Q: The target is the defence against restriction A C-terminal domain-containing protein from Eubacteriales.

Target sequence: MSILNNAYGDTIEARLRYIGATDIRKVHGILYFIEFEIDNNLKVSYTYNINAKNKYFLQRIKPYPIPEGVFEKEYEVVSFIEKDIKKFTNAKKSNNFDLFLKINNELNTICLDIEKLFLNYNIDKMDLERLKAELDDILNLFENSKKRSPKINMDNK

Starting minibinder sequence: GRFDDDEDEQIMAIVMQMLSQFYEALLEHPDSPEDREELLEIIAEAIAERLRQYFGDDVRVDLSRDGNVFDVTIVIASRRR

Structure prediction before any mutation:
């Protein structure tokens, strides 16, 4: 049992009520960090937490961050990670793998920068419309590339 | 509660994101137990400050570590209104 003892929680609650709190909310979580190393040069890492309803929230941290989902059972998390590691092990063999990682890092930067741009600057409508059009072109590129490219079969590897 | 579940999920997502940013520092420096405890307190306060900005309420965070497992307790206190 990894729950902090009630004496610890009671002390915190008492101090907060002394300074005037009328509503107190307590949230508890247990977080696990897991790292794999593929061929001594690629790290793939994850974090997951188990909430009070015994649901598993999984995120990949490396090589680029992405939320993976919510799972009901531990074996689903293990199975997902095993499949994900197998995909990276295969993808790492590509001469394009480094470019793939750079693209994903740039996409993350674009997401952060769009928010900063809109929230902190008075942006011209024409610039936003141009940005939208360029993003549409990228999405079309993805669709066209997918149509030209054979799917990877992981079962034989 | 419905909205309670969503808010708890948001809180834990913030915690997971911040711990991920500091996790490398915890692994790269096999310092004394005292230095690790101090780092955990700094991280807990950083998380609390981030949550205070998000909620506008008073927030305390208790963080403990055993290897690759972190146990976190978050207490959020609202004033009447």
């Amino acid at each position: 049992m990894s729950i902090l003892n009630n004496a610890y929680g009671d002390t915190i609650e008492a101090r907060l009520r002394y300074i005037g709190a009328t509503d107190i909310r307590k949230v508890h979580g247990i977080l696990y960090f897991i790292e794999f190393e593929i061929d001594n040069n690629l790290k793939v890492s994850y974090t997951y937490n188990i909430n009070a309803k015994n649901k598993y929230f999984l995120q990949r941290i490396k090589p680029y961050p992405i939320p993976e989902g919510v799972f009901e059972k531990e074996y689903e998390v293990v199975s997902f990670i095993e499949k994900d590691i197998k995909k990276f092990t295969n993808a790492k063999k590509s001469n394009n793998f480094d470019l793939f990682l750079k693209i994903n890092n740039e996409l993350n930067t674009i997401c952060l920068d769009i928010e900063k741009l809109f929230l902190n600057y008075n942006i011209d409508k024409m610039d936003l419309e141009r940005l939208k059009a360029e993003l549409d072109d990228i999405l079309n590129l993805f669709e066209n590339s997918k149509k030209r490219s054979p799917k990877i079969n992981m079962d034989n590897k | 509660g419905r909205f309670d579940d969503d808010e708890d999920e948001q809180i834990m997502a913030i915690v997971m994101q911040m711990l991920s940013q500091f996790y490398e520092a915890l692994l790269e420096h096999p310092d004394s137990p005292e230095d690790r405890e101090e780092l955990l307190e700094i991280i807990a306060e950083a998380i609390a400050e981030r949550l205070r900005q998000y909620f506008g309420d008073d927030v305390r965070v208790d963080l403990s570590r055993d290897g690759n497992v972190f146990d976190v307790t978050i207490v959020i206190a609202s004033r009447r209104r």

A: All structures and outcomes here come from computation, not from measurement.

Q: The first trial changes binder glutamate 9 to aspartate. Glu9, in the first helix, lies against target Phe57. What is the expected affinity change?

A: An increase, so this becomes the parent sequence. Asp9 stays against Phe57 and adds a hydrogen bond to target Asn51. The shorter side chain probably places the same charge where the asparagine's amide can reach it.

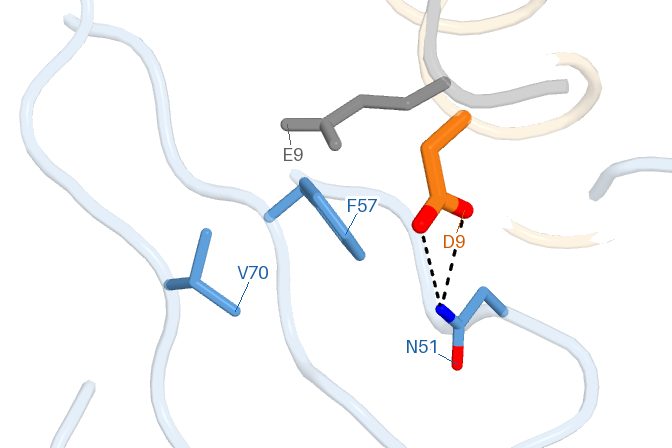
Glutamate 9 to aspartate, with the old side chain gray, the new one orange, and target Asn51, Phe57 and Val70 blue. Each close-up shows one of several predicted models, with close polar atoms joined by dashes; the text goes by what most predictions agree on, which may be fewer bonds.

Q: Binder Asp71, in the second strand, rests against target His28 and hydrogen bonds to it. Any binding benefit from aspartate 71 to lysine?

A: No predicted benefit, no harm, and the parent sequence stays. Lys71 only grazes target Gly29 and Ile30. Binder Thr73 picks up a hydrogen bond to His28, which may compensate.

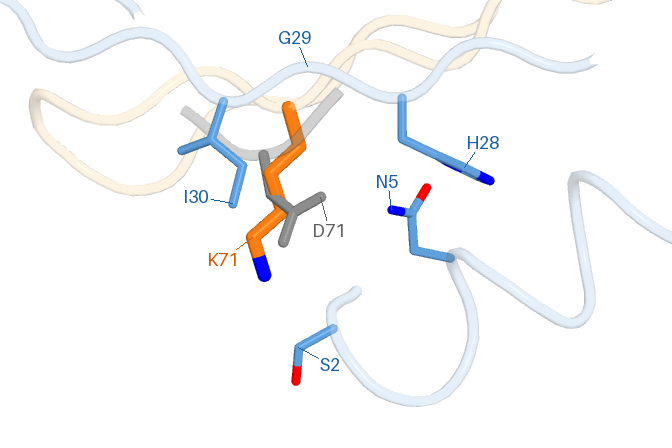
Aspartate 71 to lysine, with target His28, Gly29 and Ile30.

Q: On the same strand, binder Ile76 pairs backbone to backbone with target Arg25. Can I order isoleucine 76 to arginine without worrying about losing binding?

A: Yes, predicted binding holds steady, though the mutation is not kept. Arg76 brings a positive charge close to Arg25, but the backbone hydrogen bond survives. That pairing likely matters more here than the side chain.

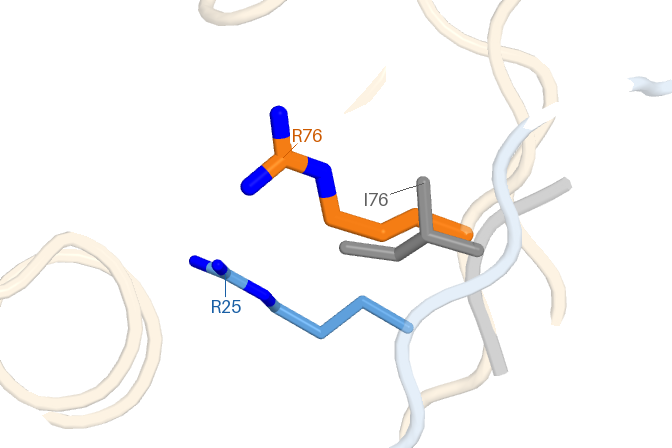
Isoleucine 76 to arginine, with target Arg25.

Q: Binder Ile74 touches target Val27 and forms a backbone hydrogen bond with it. Is isoleucine 74 to valine a gain, a loss or neutral for binding?

A: Neutral in the predictions, so Ile74 stays. Valine gives up the side-chain contact but keeps the backbone bond. Both residues are beta-branched and suit a strand, which may be enough.

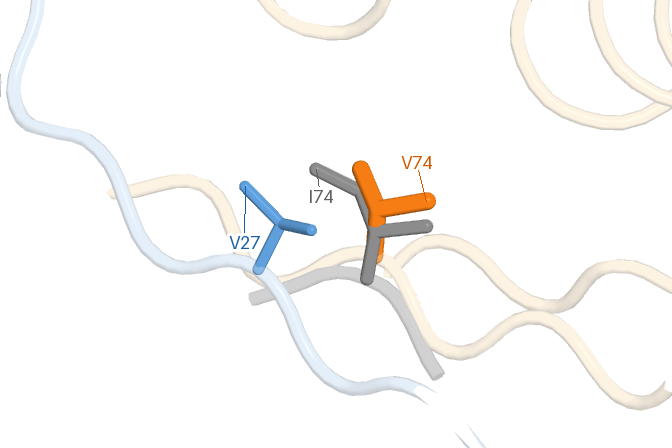
Isoleucine 74 to valine, with target Val27.

Q: Binder Arg50, in the second helix, just brushes target Glu115. Does arginine 50 to glutamine improve recognition of the target?

A: No, modelled recognition is unaffected, and the parent sequence stands. Gln50 has no lasting contact with the target. Despite the opposite charges, the original encounter is probably too marginal to be missed.

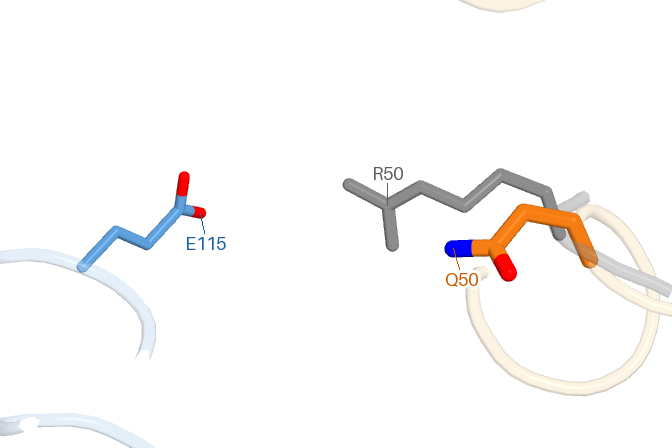
Arginine 50 to glutamine, with target Glu115.

Q: In the binder's first helix, Val15 sits against target Leu31. With valine 15 to alanine, is binding stronger or weaker?

A: Neither; it is computed to be about equal, and Val15 remains. Alanine no longer reaches Leu31, while binder Ile11 gains contact with target Val27 and binder Met12 and Ile74 lose theirs. The hydrophobic contact at 15 seems dispensable.

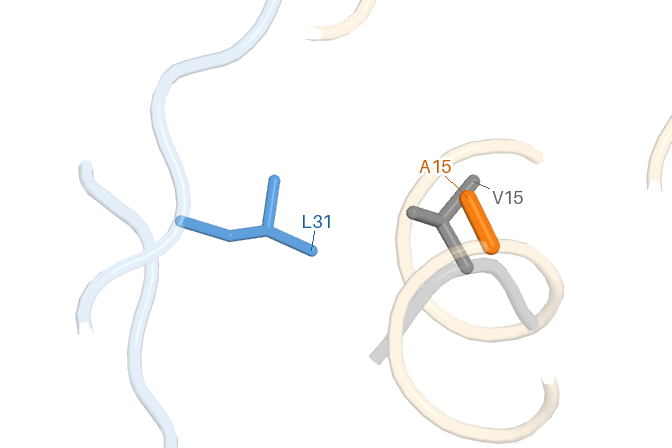
Valine 15 to alanine, with target Leu31.

Q: Binder Asp4, in the opening loop, has a hydrogen bond through its backbone to target Arg25. How is affinity expected to change with aspartate 4 to tyrosine?

A: No change to speak of, so the mutation is left behind. Tyr4 finds no stable partner on the target. Losing the bond without penalty suggests that this end of the loop contributes little.

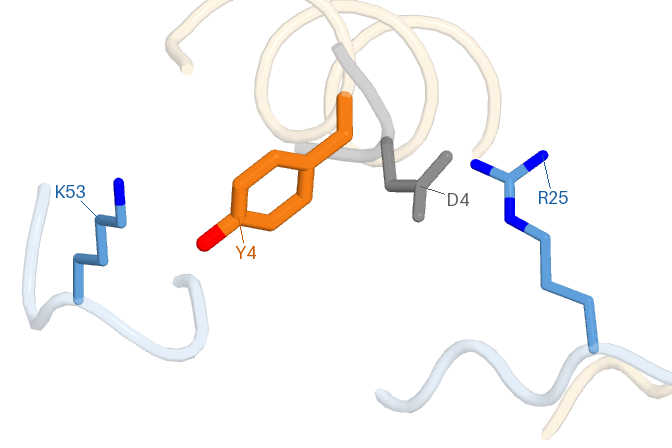
Aspartate 4 to tyrosine, with target Arg25 and Lys53.

Q: Back to binder Asp71 and its hydrogen bond with target His28. Does binding benefit from aspartate 71 to glutamate?

A: The predictions show neither benefit nor harm, and Asp71 stays. Glu71 preserves both the contact and the bond with His28. Since lysine is tolerated too, neither charge nor length appears decisive here.

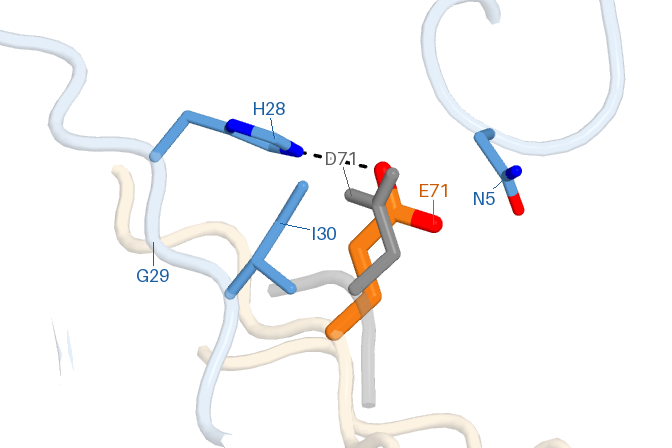
Aspartate 71 to glutamate, with target His28, Gly29 and Ile30.

Q: Binder Asp5, in the opening loop, lies against target Lys53 and forms a salt bridge with it. Can I make aspartate 5 to glutamate without losing binding?

A: Yes, binding is expected to hold, with no change of parent sequence. Glu5 makes the same contact and salt bridge. A loop and a flexible lysine can probably accommodate the extra methylene.

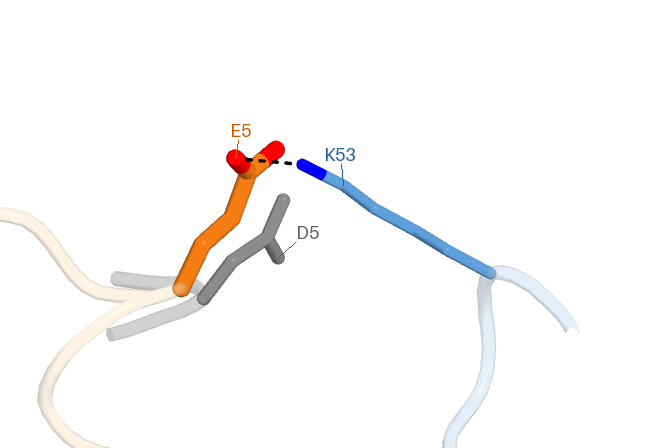
Aspartate 5 to glutamate, with target Lys53.

Q: Binder Met16 reaches from the first helix to target Leu31, Thr47, Tyr48, Asn49 and Gln59. How would you label methionine 16 to serine: gain, loss or neutral?

A: Neutral, as predicted, so Met16 is retained. Ser16 only skims Leu31, Thr47 and Gln59. The contacts don't explain why so much can be shed at no apparent cost.

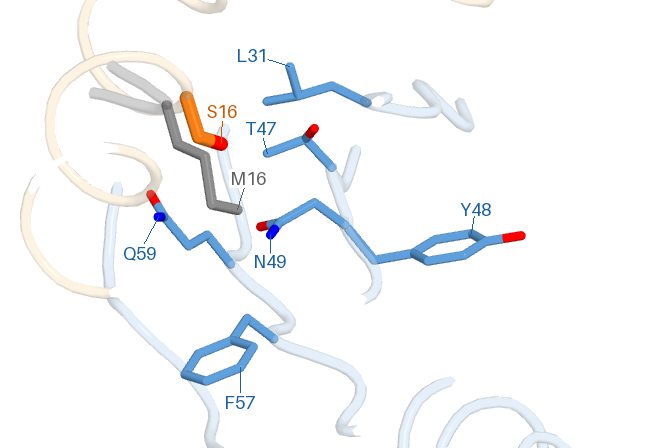
Methionine 16 to serine, with target Leu31, Thr47, Tyr48, Asn49 and Gln59.

Q: Binder Asp9 hydrogen bonds to target Asn51 and touches Phe57. Does aspartate 9 to tyrosine confer better recognition?

A: No, predicted recognition worsens, and Asp9 stays. Tyr9 lies against target Phe57 and Val70 but lacks the Asn51 bond. Glutamate also lacks it and also trails aspartate, so that polar link seems worth more than added bulk.

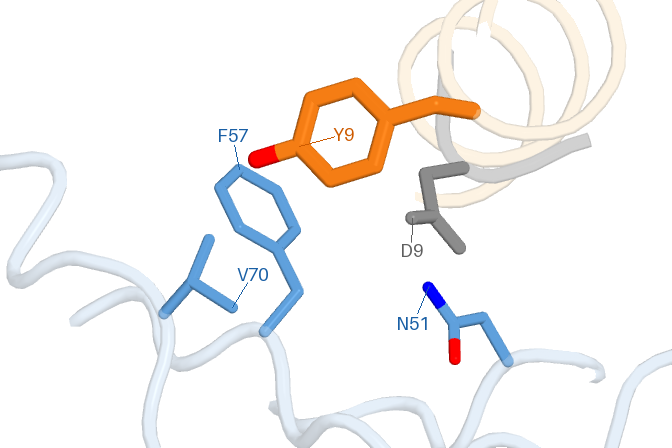
Aspartate 9 to tyrosine, with target Asn51, Phe57 and Val70.

Q: Binder Leu19, further along the first helix, meets target Phe33. Pick the word for binding with leucine 19 to valine: stronger or weaker?

A: Neither; the two are modelled as about equal, and Leu19 is kept. Val19 touches both Phe33 and target Leu31. A smaller hydrophobic residue apparently covers this greasy patch adequately.

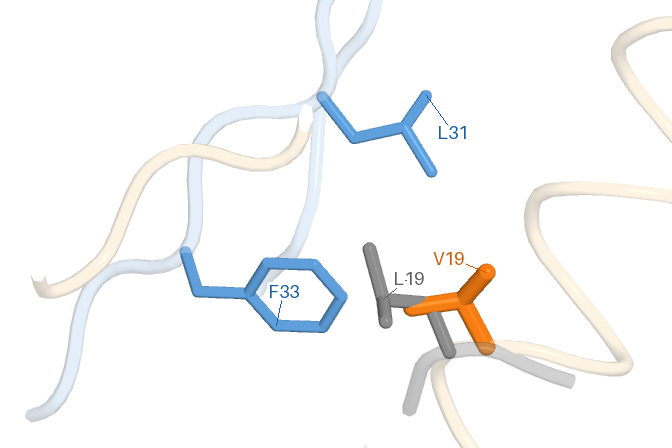
Leucine 19 to valine, with target Leu31 and Phe33.

Q: Binder Leu27, late in the same helix, has no consistent contact with the target. What affinity change is expected from leucine 27 to phenylalanine?

A: An increase, and the mutation joins Asp9 in the parent sequence. Phe27 reaches target Phe33, probably because its larger ring spans a gap that leucine leaves open. Neighbouring contacts shift too: binder Tyr23 gains a hydrogen bond to target Glu35, and binder Leu19 meets target Leu31. The benefit may therefore extend beyond the new aromatic pair.

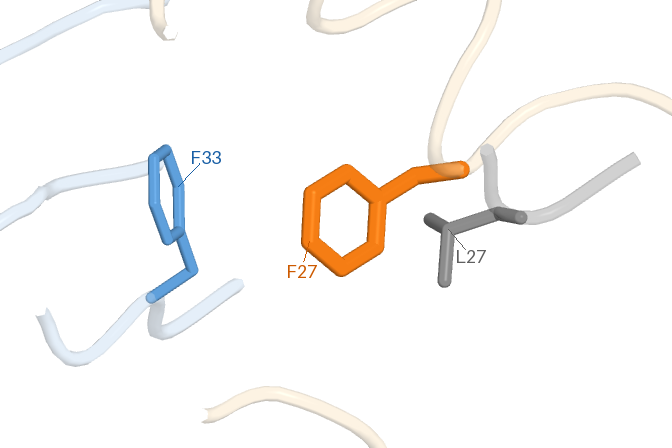
Leucine 27 to phenylalanine, with target Phe33.

Q: Binder Tyr23 now nestles among target Phe33, Ser45, Ile61 and Lys62, and hydrogen bonds to Glu35. Any binding benefit from tyrosine 23 to leucine?

A: None. It is a predicted liability, so Tyr23 stays. Leu23 retains only the Phe33 contact, and binder Phe70 loses its own contact with that ring. Tyrosine likely fits because it offers both a broad ring and a hydroxyl for the glutamate, although this trial cannot separate their contributions.

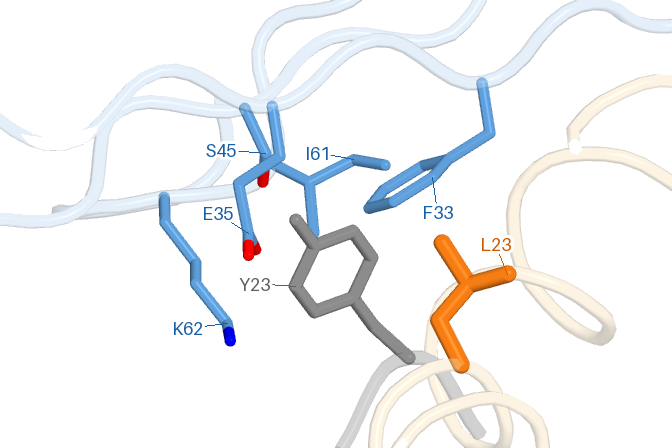
Tyrosine 23 to leucine, with target Phe33, Glu35, Ser45, Ile61 and Lys62.

Q: Binder Thr73, in the second strand, leans on target Lys26. Is threonine 73 to serine safe to order as far as binding goes?

A: Yes, computed binding is steady, and the parent sequence is unchanged. Without the methyl group, Ser73 leaves Lys26 and only brushes target Val27 and His28. The lysine contact probably adds little to the strand pairing around it.

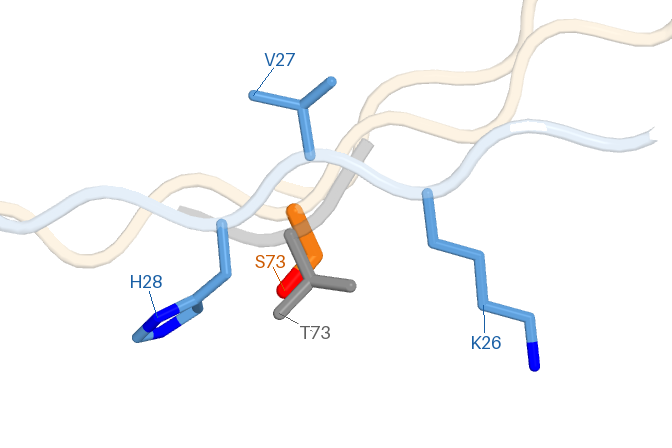
Threonine 73 to serine, with target Lys26, Val27 and His28.

Q: In the current parent sequence, binder Val15 only grazes target Leu31. Is valine 15 to phenylalanine a gain, a loss or neutral?

A: It is predicted to be neutral, so Val15 remains. Phe15 settles against Leu31, but binder Leu19 loses contact with that residue, and binder Met12 with target Val27. With alanine also neutral, size seems to matter little here.

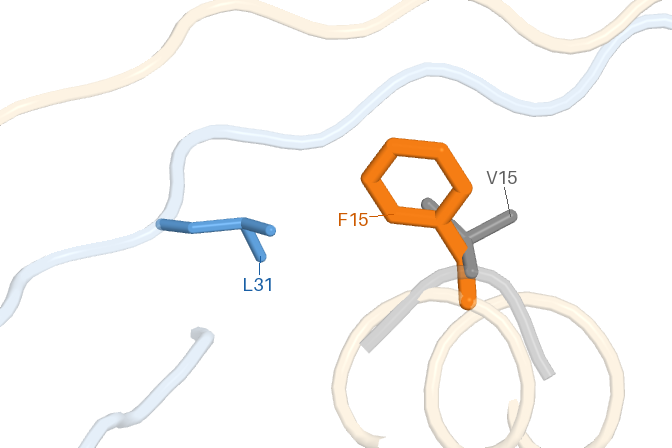
Valine 15 to phenylalanine, with target Leu31.

Q: Binder Met16 now touches target Leu31, Thr47, Tyr48, Asn49, Phe57 and Gln59. Does methionine 16 to arginine improve recognition?

A: Yes, predicted recognition improves, and Arg16 enters the parent sequence. It still lies along Leu31, Thr47 and Phe57, while hydrogen bonding to Asn49 and forming a salt bridge with target Glu68. Because serine sheds most of methionine's contacts without penalty, the gain likely comes from these polar partners, which arginine has the length and charge to engage.

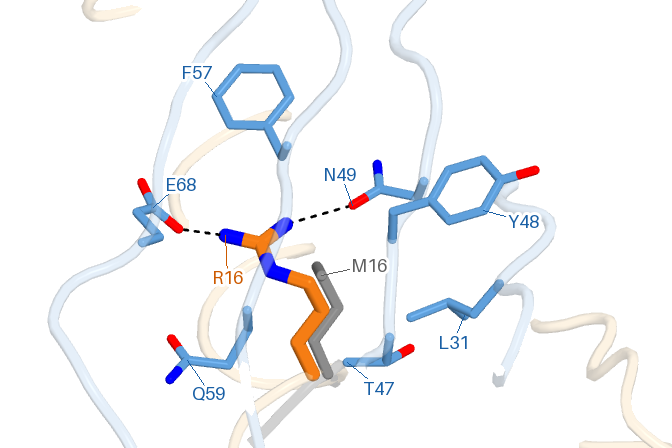
Methionine 16 to arginine, with target Leu31, Thr47, Asn49, Phe57 and Glu68.

Q: Which design is best overall?

A: The one combining glutamate 9 to aspartate, leucine 27 to phenylalanine and methionine 16 to arginine. It is predicted to bind far better than the starting design, and its interface is modelled with confidence.

Final sequence: GRFDDDEDDQIMAIVRQMLSQFYEALFEHPDSPEDREELLEIIAEAIAERLRQYFGDDVRVDLSRDGNVFDVTIVIASRRR

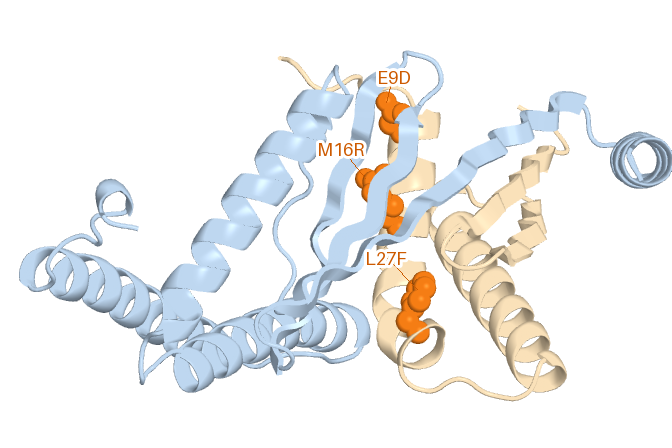
The final complex, with the target pale blue, the binder pale orange and the side chains that differ from the start as orange spheres.

Q: What does this target want from a binder?

A: The predictions favor a strand that pairs with the target's backbone, plus a helix with well-matched side chains. The binder's stretch from Asn68 to Ser78 runs along the target from Phe33 to Thr22. It tolerates every substitution tried at 71, 73, 74 and 76, none of which helps.

The improvements all lie on the binder's first helix. Position 9 favors a short acid that can hydrogen bond to target Asn51. Position 16 favors a long, positively charged side chain that reaches target Asn49 and Glu68. Positions 23 and 27 favor aromatic rings against target Phe33, with a tyrosine hydroxyl at 23 for target Glu35. Binder positions 15 and 19 accept the different hydrophobic sizes tried, and the changes at 4, 5 and 50 make little difference.

The changes to avoid, by these predictions, are trading the polar link at binder position 9 for aromatic bulk and replacing the tyrosine at 23 with a smaller aliphatic residue such as leucine.